Our target is a ferrous iron transporter FeoA-like domain-containing protein from Alphaproteobacteria.

Here is its sequence: MAIKYLSDLKKGEEATILGFDPQSCQDIDFARDLEDRLLEIGFEEGLNVKILHEGPISRDPIAIRIGQMTVALRRMEAAAVRINNGKS

And here is our starting binder: PPYDLSEEEMERIGDEVAKMDGYSEKEIEGTRKLIKKNKDKARKFLNQYLSNPGLSKFEIKQMFEALLLGLQ

Every structure and every shift in binding that follows is a computer prediction, not a measurement.

## L69→R

Let's begin in the binder's fourth helix, where L69 rests against the target's H53, P61, I62, A63 and A72. If L69→R is introduced, binding is predicted to weaken. The mutant can't be placed reliably on the target, but a likely problem is that this largely nonpolar patch is a poor home for a charge.

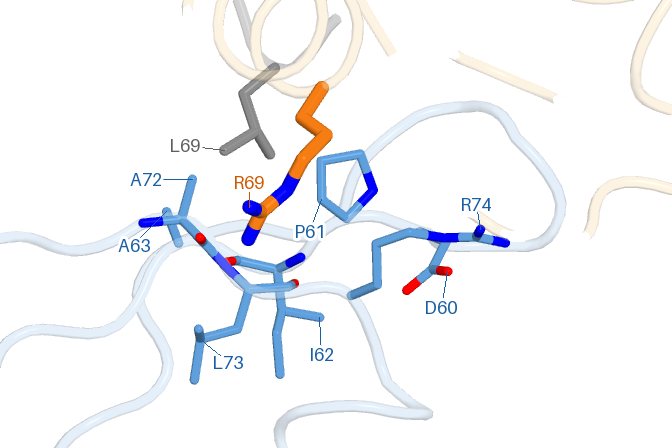
L69→R overlaid on the parent's pose, with the old side chain gray, the new one orange, and target residues including P61, I62, A63 and A72 blue. These views use one predicted model apiece and draw its polar contacts as dashes; the description keeps to bonds found in a majority of the models.

## L69→Q

Now take the same leucine, on the same patch, and make it a neutral amide. The L69→Q mutant is predicted to perform worse than the parent sequence, our best design so far. Again its placement is uncertain, but the result suggests that polarity is costly here even without a charge.

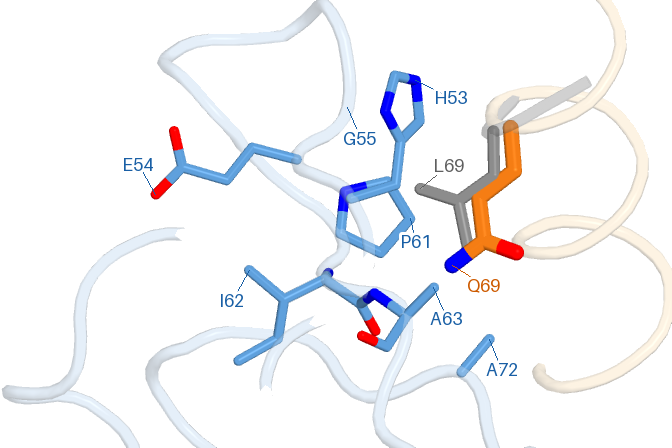
L69→Q overlaid on the parent's pose, near target H53, P61, I62, A63 and A72.

## E65→Q

One turn back along the helix, E65 lies against the target's P61 and R74. When E65→Q is introduced, the modelled complex is about as tight as before. Glutamine keeps those neighbors, reaches target A72 and L73, and hydrogen-bonds to E77 and the L73 backbone. Perhaps those bonds only repay the cost of shedding water. We keep the glutamate.

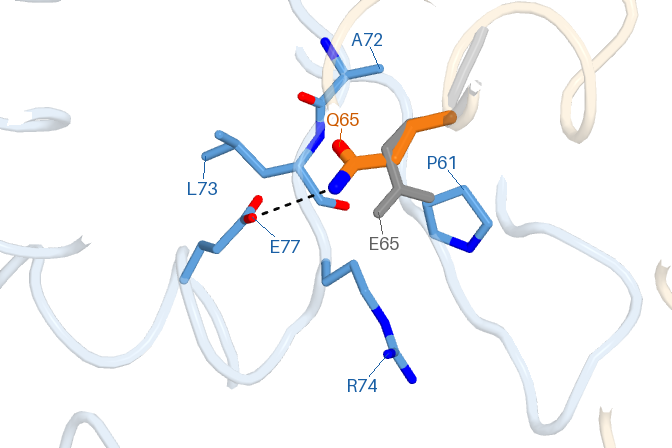
E65→Q among target P61, A72, L73, R74 and E77.

## L68→M

Also in helix 4, L68 touches the target's P61. If we introduce L68→M, binding is expected to stay about the same. Methionine meets the same proline, so either greasy side chain seems to serve. Elsewhere, binder L69 trades target A72 for E54, and binder T31 leaves target I57.

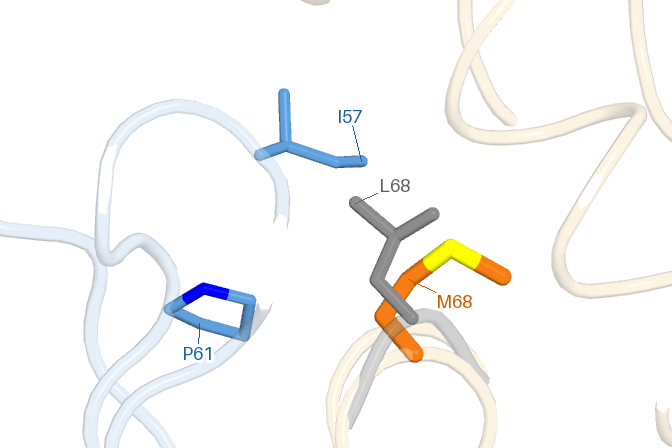
L68→M beside target I57 and P61.

## Q72→N

The binder's last residue, Q72, hydrogen-bonds to the target's H53 and E54 backbone and leans on G55 and P56. The Q72→N mutant is predicted to perform on par with the parent sequence. The shorter amide holds no lasting contact, which suggests that those bonds at the chain's end contribute little.

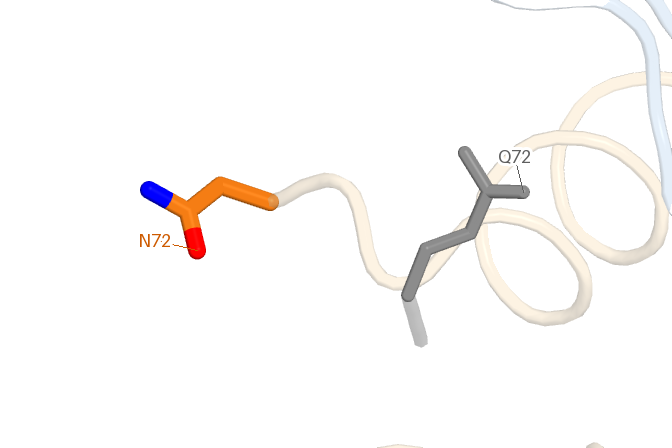
Q72→N, with the parent binder overlaid on the mutant's pose and no target residue near enough to draw.

## Y23→E

Let's move to the loop after the binder's first helix, where Y23 sits against target I57 and R74. When Y23→E is introduced, the predicted complex is weaker, and no dependable pose emerges. You might expect glutamate to pair with that arginine, but the tyrosine's nonpolar surface probably matters more.

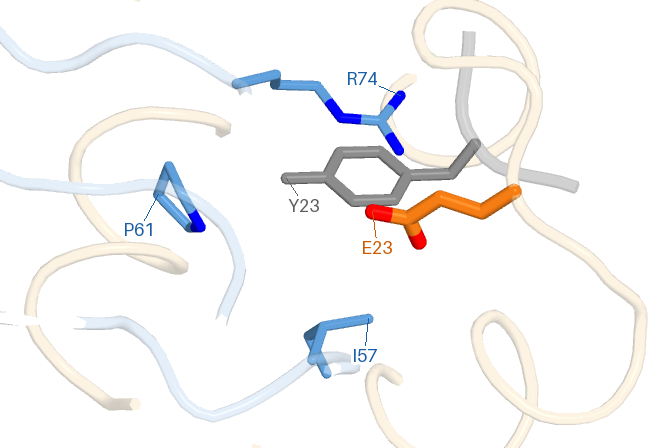
Y23→E overlaid on the parent's pose, near target I57, P61 and R74.

## Y23→L

What if that tyrosine, next to target I57 and R74, becomes leucine? With Y23→L, predicted binding stays about the same. Leucine keeps R74 but not I57; binder T31 also loses I57, and binder E65 nears the like-charged target E77. Unlike glutamate, a nonpolar side chain apparently can stand in for the ring.

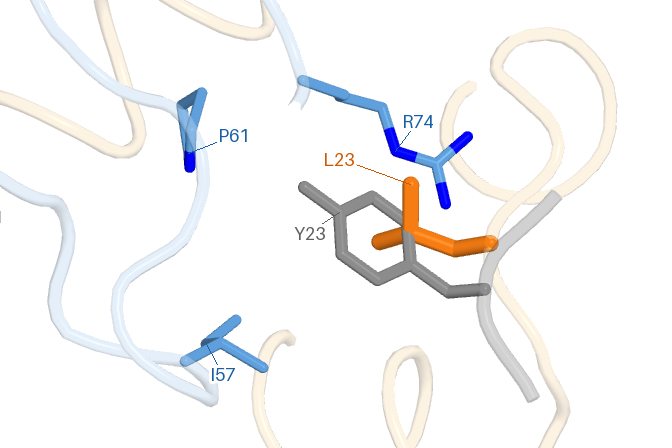
Y23→L with target I57, P61 and R74.

## A66→M

Back in helix 4, A66 only grazes the target's A72. The A66→M mutant is predicted to perform better than the parent sequence. Methionine stretches along the target strand at T70, V71 and A72, plausibly covering surface that alanine can't reach. Binder E65 loses target R74 and binder L69 loses A72, while binder D21 moves clear of the like-charged target E77. We carry M66 forward.

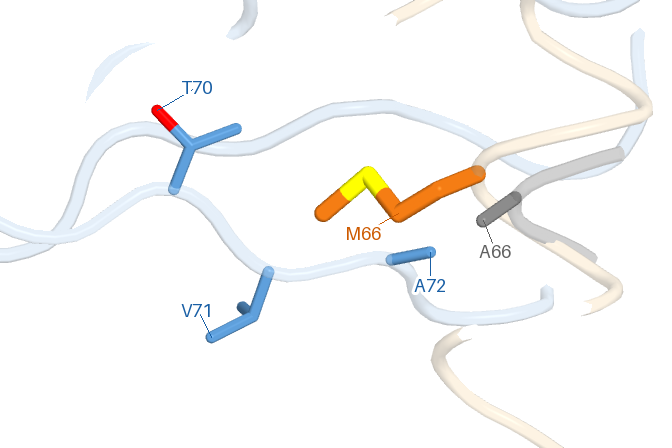
A66→M against target T70, V71 and A72.

## L69→N

In our new parent sequence, L69 contacts target P61, I62 and A63. When L69→N is introduced, the computed complex is weaker. Asparagine hydrogen-bonds to the target's H53 and P61 backbone and still touches A63; among other shifts, binder M66 loses target T70. New hydrogen bonds, it seems, don't make up for leucine's hydrophobic packing.

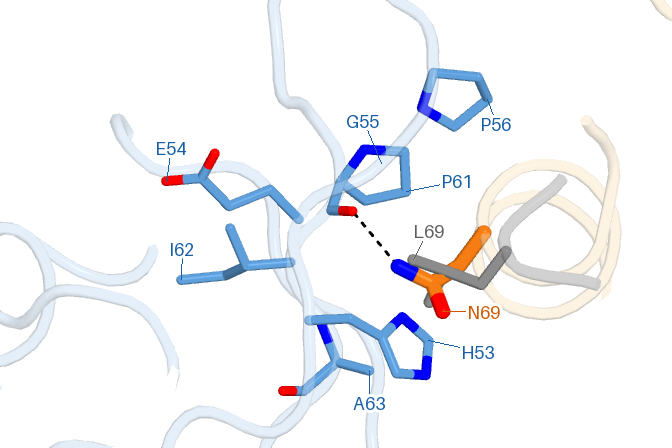
L69→N with target residues including H53, P61, I62 and A63.

## G22→W

G22, in the binder's first loop, now just brushes target R74. If G22→W is introduced, we get a prediction of weaker binding. There's no trustworthy pose to inspect. The loop may need glycine's backbone freedom, or there may simply be no room for so large a ring.

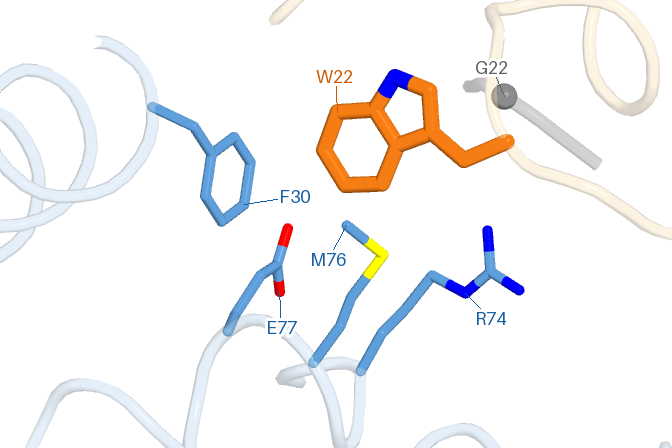
G22→W overlaid on the parent's pose, near target F30, R74, M76 and E77.

## E65→K

Next we reverse the charge of binder E65, which at this point touches target P61 and A72. The E65→K mutant is predicted to perform far worse than the parent sequence. Its position on the target is unresolved. Since neutral glutamine is tolerated, I'd suspect the added positive charge near target R74 more than the missing negative one.

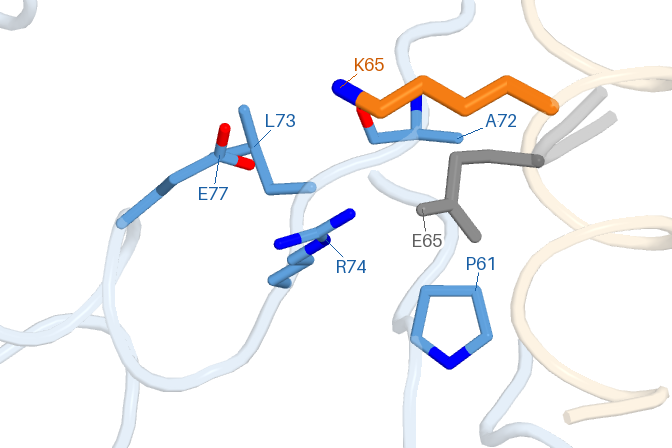
E65→K with target P61, A72, L73, R74 and E77.

## L69→V

We return to binder L69, on target P61, I62 and A63. When L69→V is introduced, predicted affinity is essentially no different. Valine holds the same patch, although binder E27 and T31 slip off target I57, and binder E65 off A72. Set beside arginine, glutamine and asparagine, this suggests that being nonpolar matters more than exact size. Leucine stays.

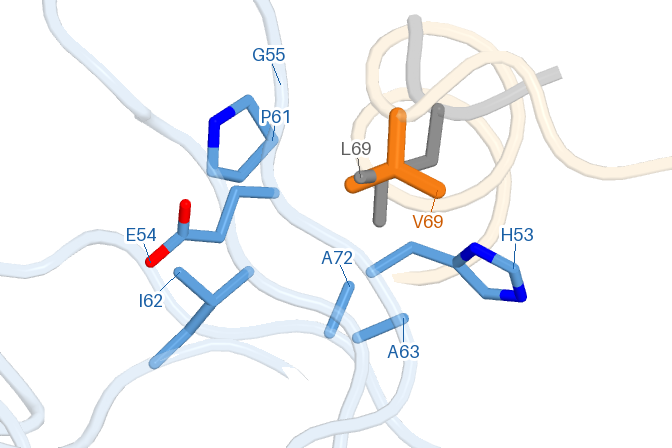
L69→V with target residues including P61, I62, A63 and A72.

## M66→Y

Binder M66 lies along target T70, V71 and A72. If we introduce M66→Y, binding is expected to hold about level. Tyrosine gives up that packing and hydrogen-bonds to the T70 backbone, while binder D21 regains a backbone bond to target R74 and approaches E77. The exchange may roughly balance, with either large side chain reaching the strand. We keep methionine.

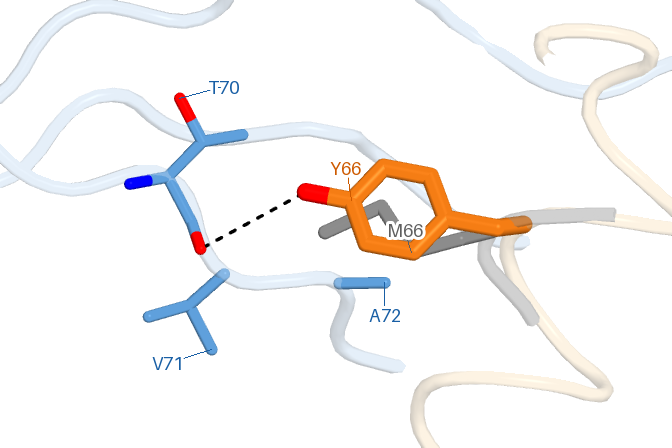
M66→Y beside target T70, V71 and A72.

## K61→G

K61, in the binder's fourth helix, forms a salt bridge with target E77. The K61→G mutant does worse than the parent sequence in the prediction. Glycine makes no lasting contact, and its neighbors shift, with binder M66 losing target T70. The lost bridge could be responsible, as could glycine's tendency to loosen a helix; this mutant can't separate the two.

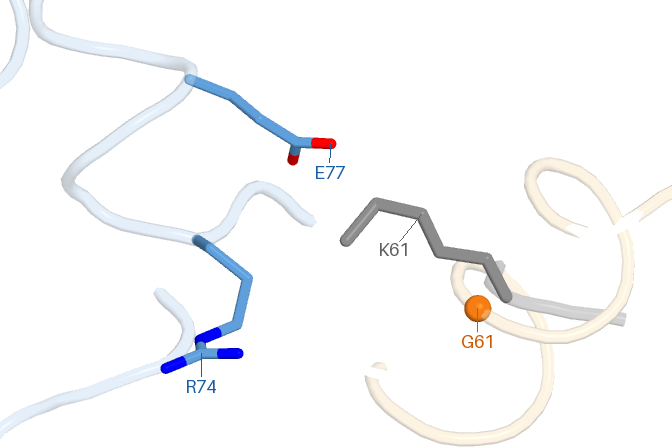
K61→G near target R74 and E77.

## F58→W

Earlier in that helix, F58 leans on R37 and I41 of a target helix. When F58→W is introduced, the modelled complex is tighter. Tryptophan keeps both and extends to target L73, and binder Q62 settles against target A72. The larger ring probably fills this site better, even though binder D21 and E27 approach the like-charged target E77 and D60, respectively. W58 joins the parent sequence.

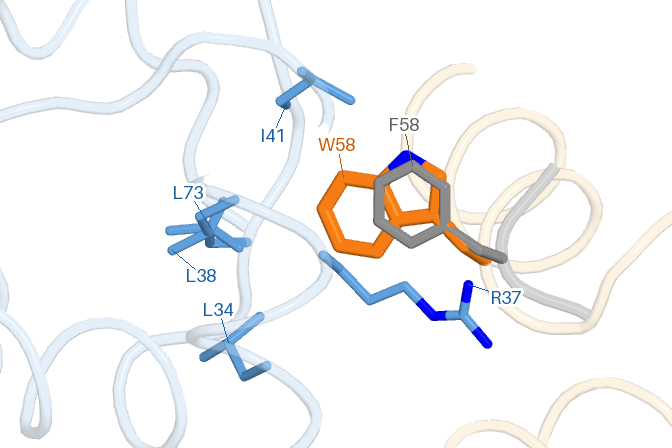
F58→W among target L34, R37, L38, I41 and L73.

## E65→V

With W58 in place, binder E65 touches target P61 and R74 and sits near the negative E77. If E65→V is introduced, binding is predicted to weaken sharply, and we get no reliable pose. Valine is short, branched and less comfortable in a helix, and it may lack the polar reach that glutamate and glutamine share.

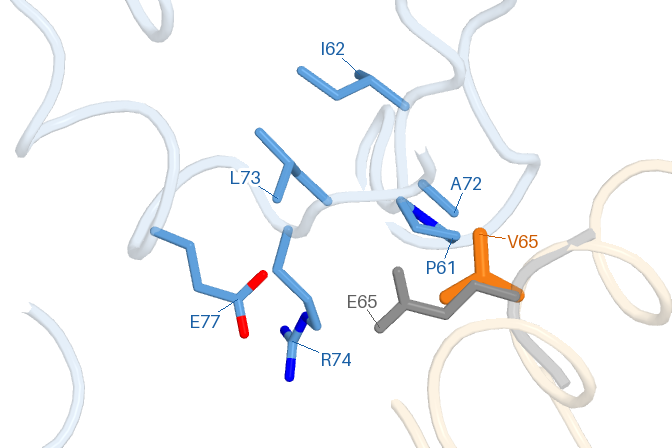
E65→V with target P61, I62, A72, L73, R74 and E77.

## E65→P

Now that same glutamate, against target P61 and R74, becomes proline. The E65→P mutant is computed to perform far worse than the parent sequence. We have no dependable contacts to read, but proline removes both the polar side chain and a backbone hydrogen-bond donor, so it likely distorts the helix that carries most of the interface.

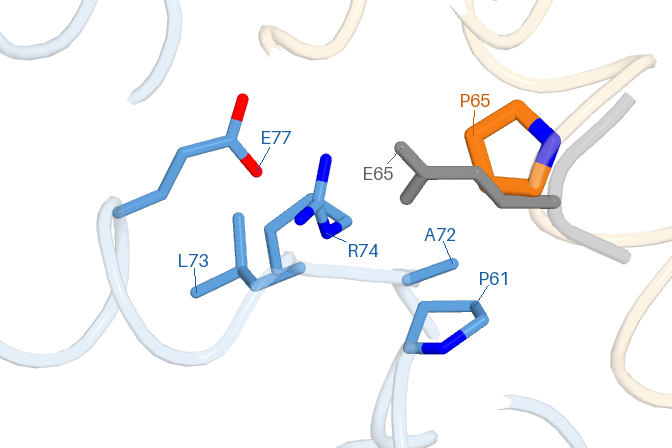
E65→P with target P61, A72, L73, R74 and E77.

## L34→S

Over in helix 2, the binder's L34 rests on the target loop at P56 and I57. When L34→S is introduced, the predicted complex is tighter. Serine scarcely reaches P56, so its own contacts don't explain the gain. Elsewhere, binder Y23 gains hydrogen bonds to target D60 and R74, the backbone of binder D21 bonds to R74, and binder E27 moves away from D60. The smaller residue may let this region settle differently. We keep S34.

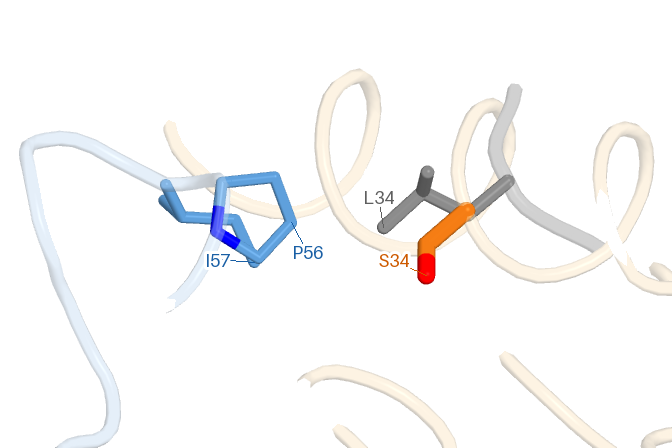
L34→S beside target P56 and I57.

## What the predictions favor

The best design in this series is L34→S/F58→W/A66→M, which is predicted to bind far better than our starting binder.

Here is its sequence: PPYDLSEEEMERIGDEVAKMDGYSEKEIEGTRKSIKKNKDKARKFLNQYLSNPGLSKWEIKQMFEMLLLGLQ

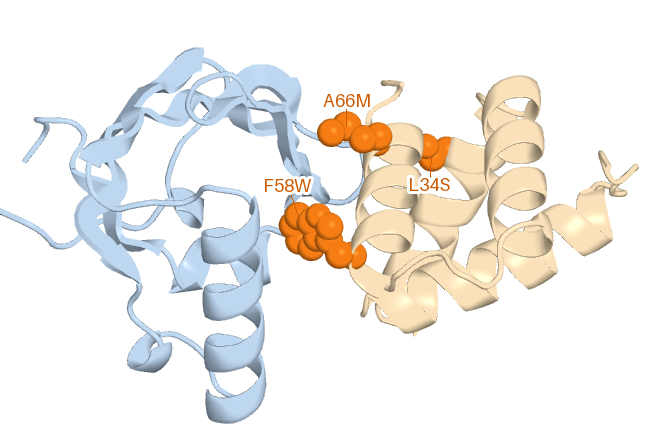
The whole complex, with the target pale blue, the binder pale orange, and the side chains of L34→S/F58→W/A66→M as orange spheres.

So what does this target want? The predictions favor an interface carried mainly by the binder's fourth helix. They put tryptophan at 58, against target R37 and I41, and a side chain at 66 long enough to reach the strand around T70, with tyrosine matching methionine. Position 69 should be nonpolar, leucine or valine, over target P61, I62 and A63, while 68 takes leucine or methionine.

Among the polar positions, they favor glutamate or glutamine at 65, and lysine at 61 opposite target E77. Beyond that helix, they favor glycine at 22, tyrosine or leucine at 23 against target R74, and serine over leucine at 34.

They steer us away from polar or charged residues at 69, glutamate at 23, tryptophan at 22 and glycine at 61. Above all, they warn against lysine, valine or proline at 65, where the predicted losses are largest.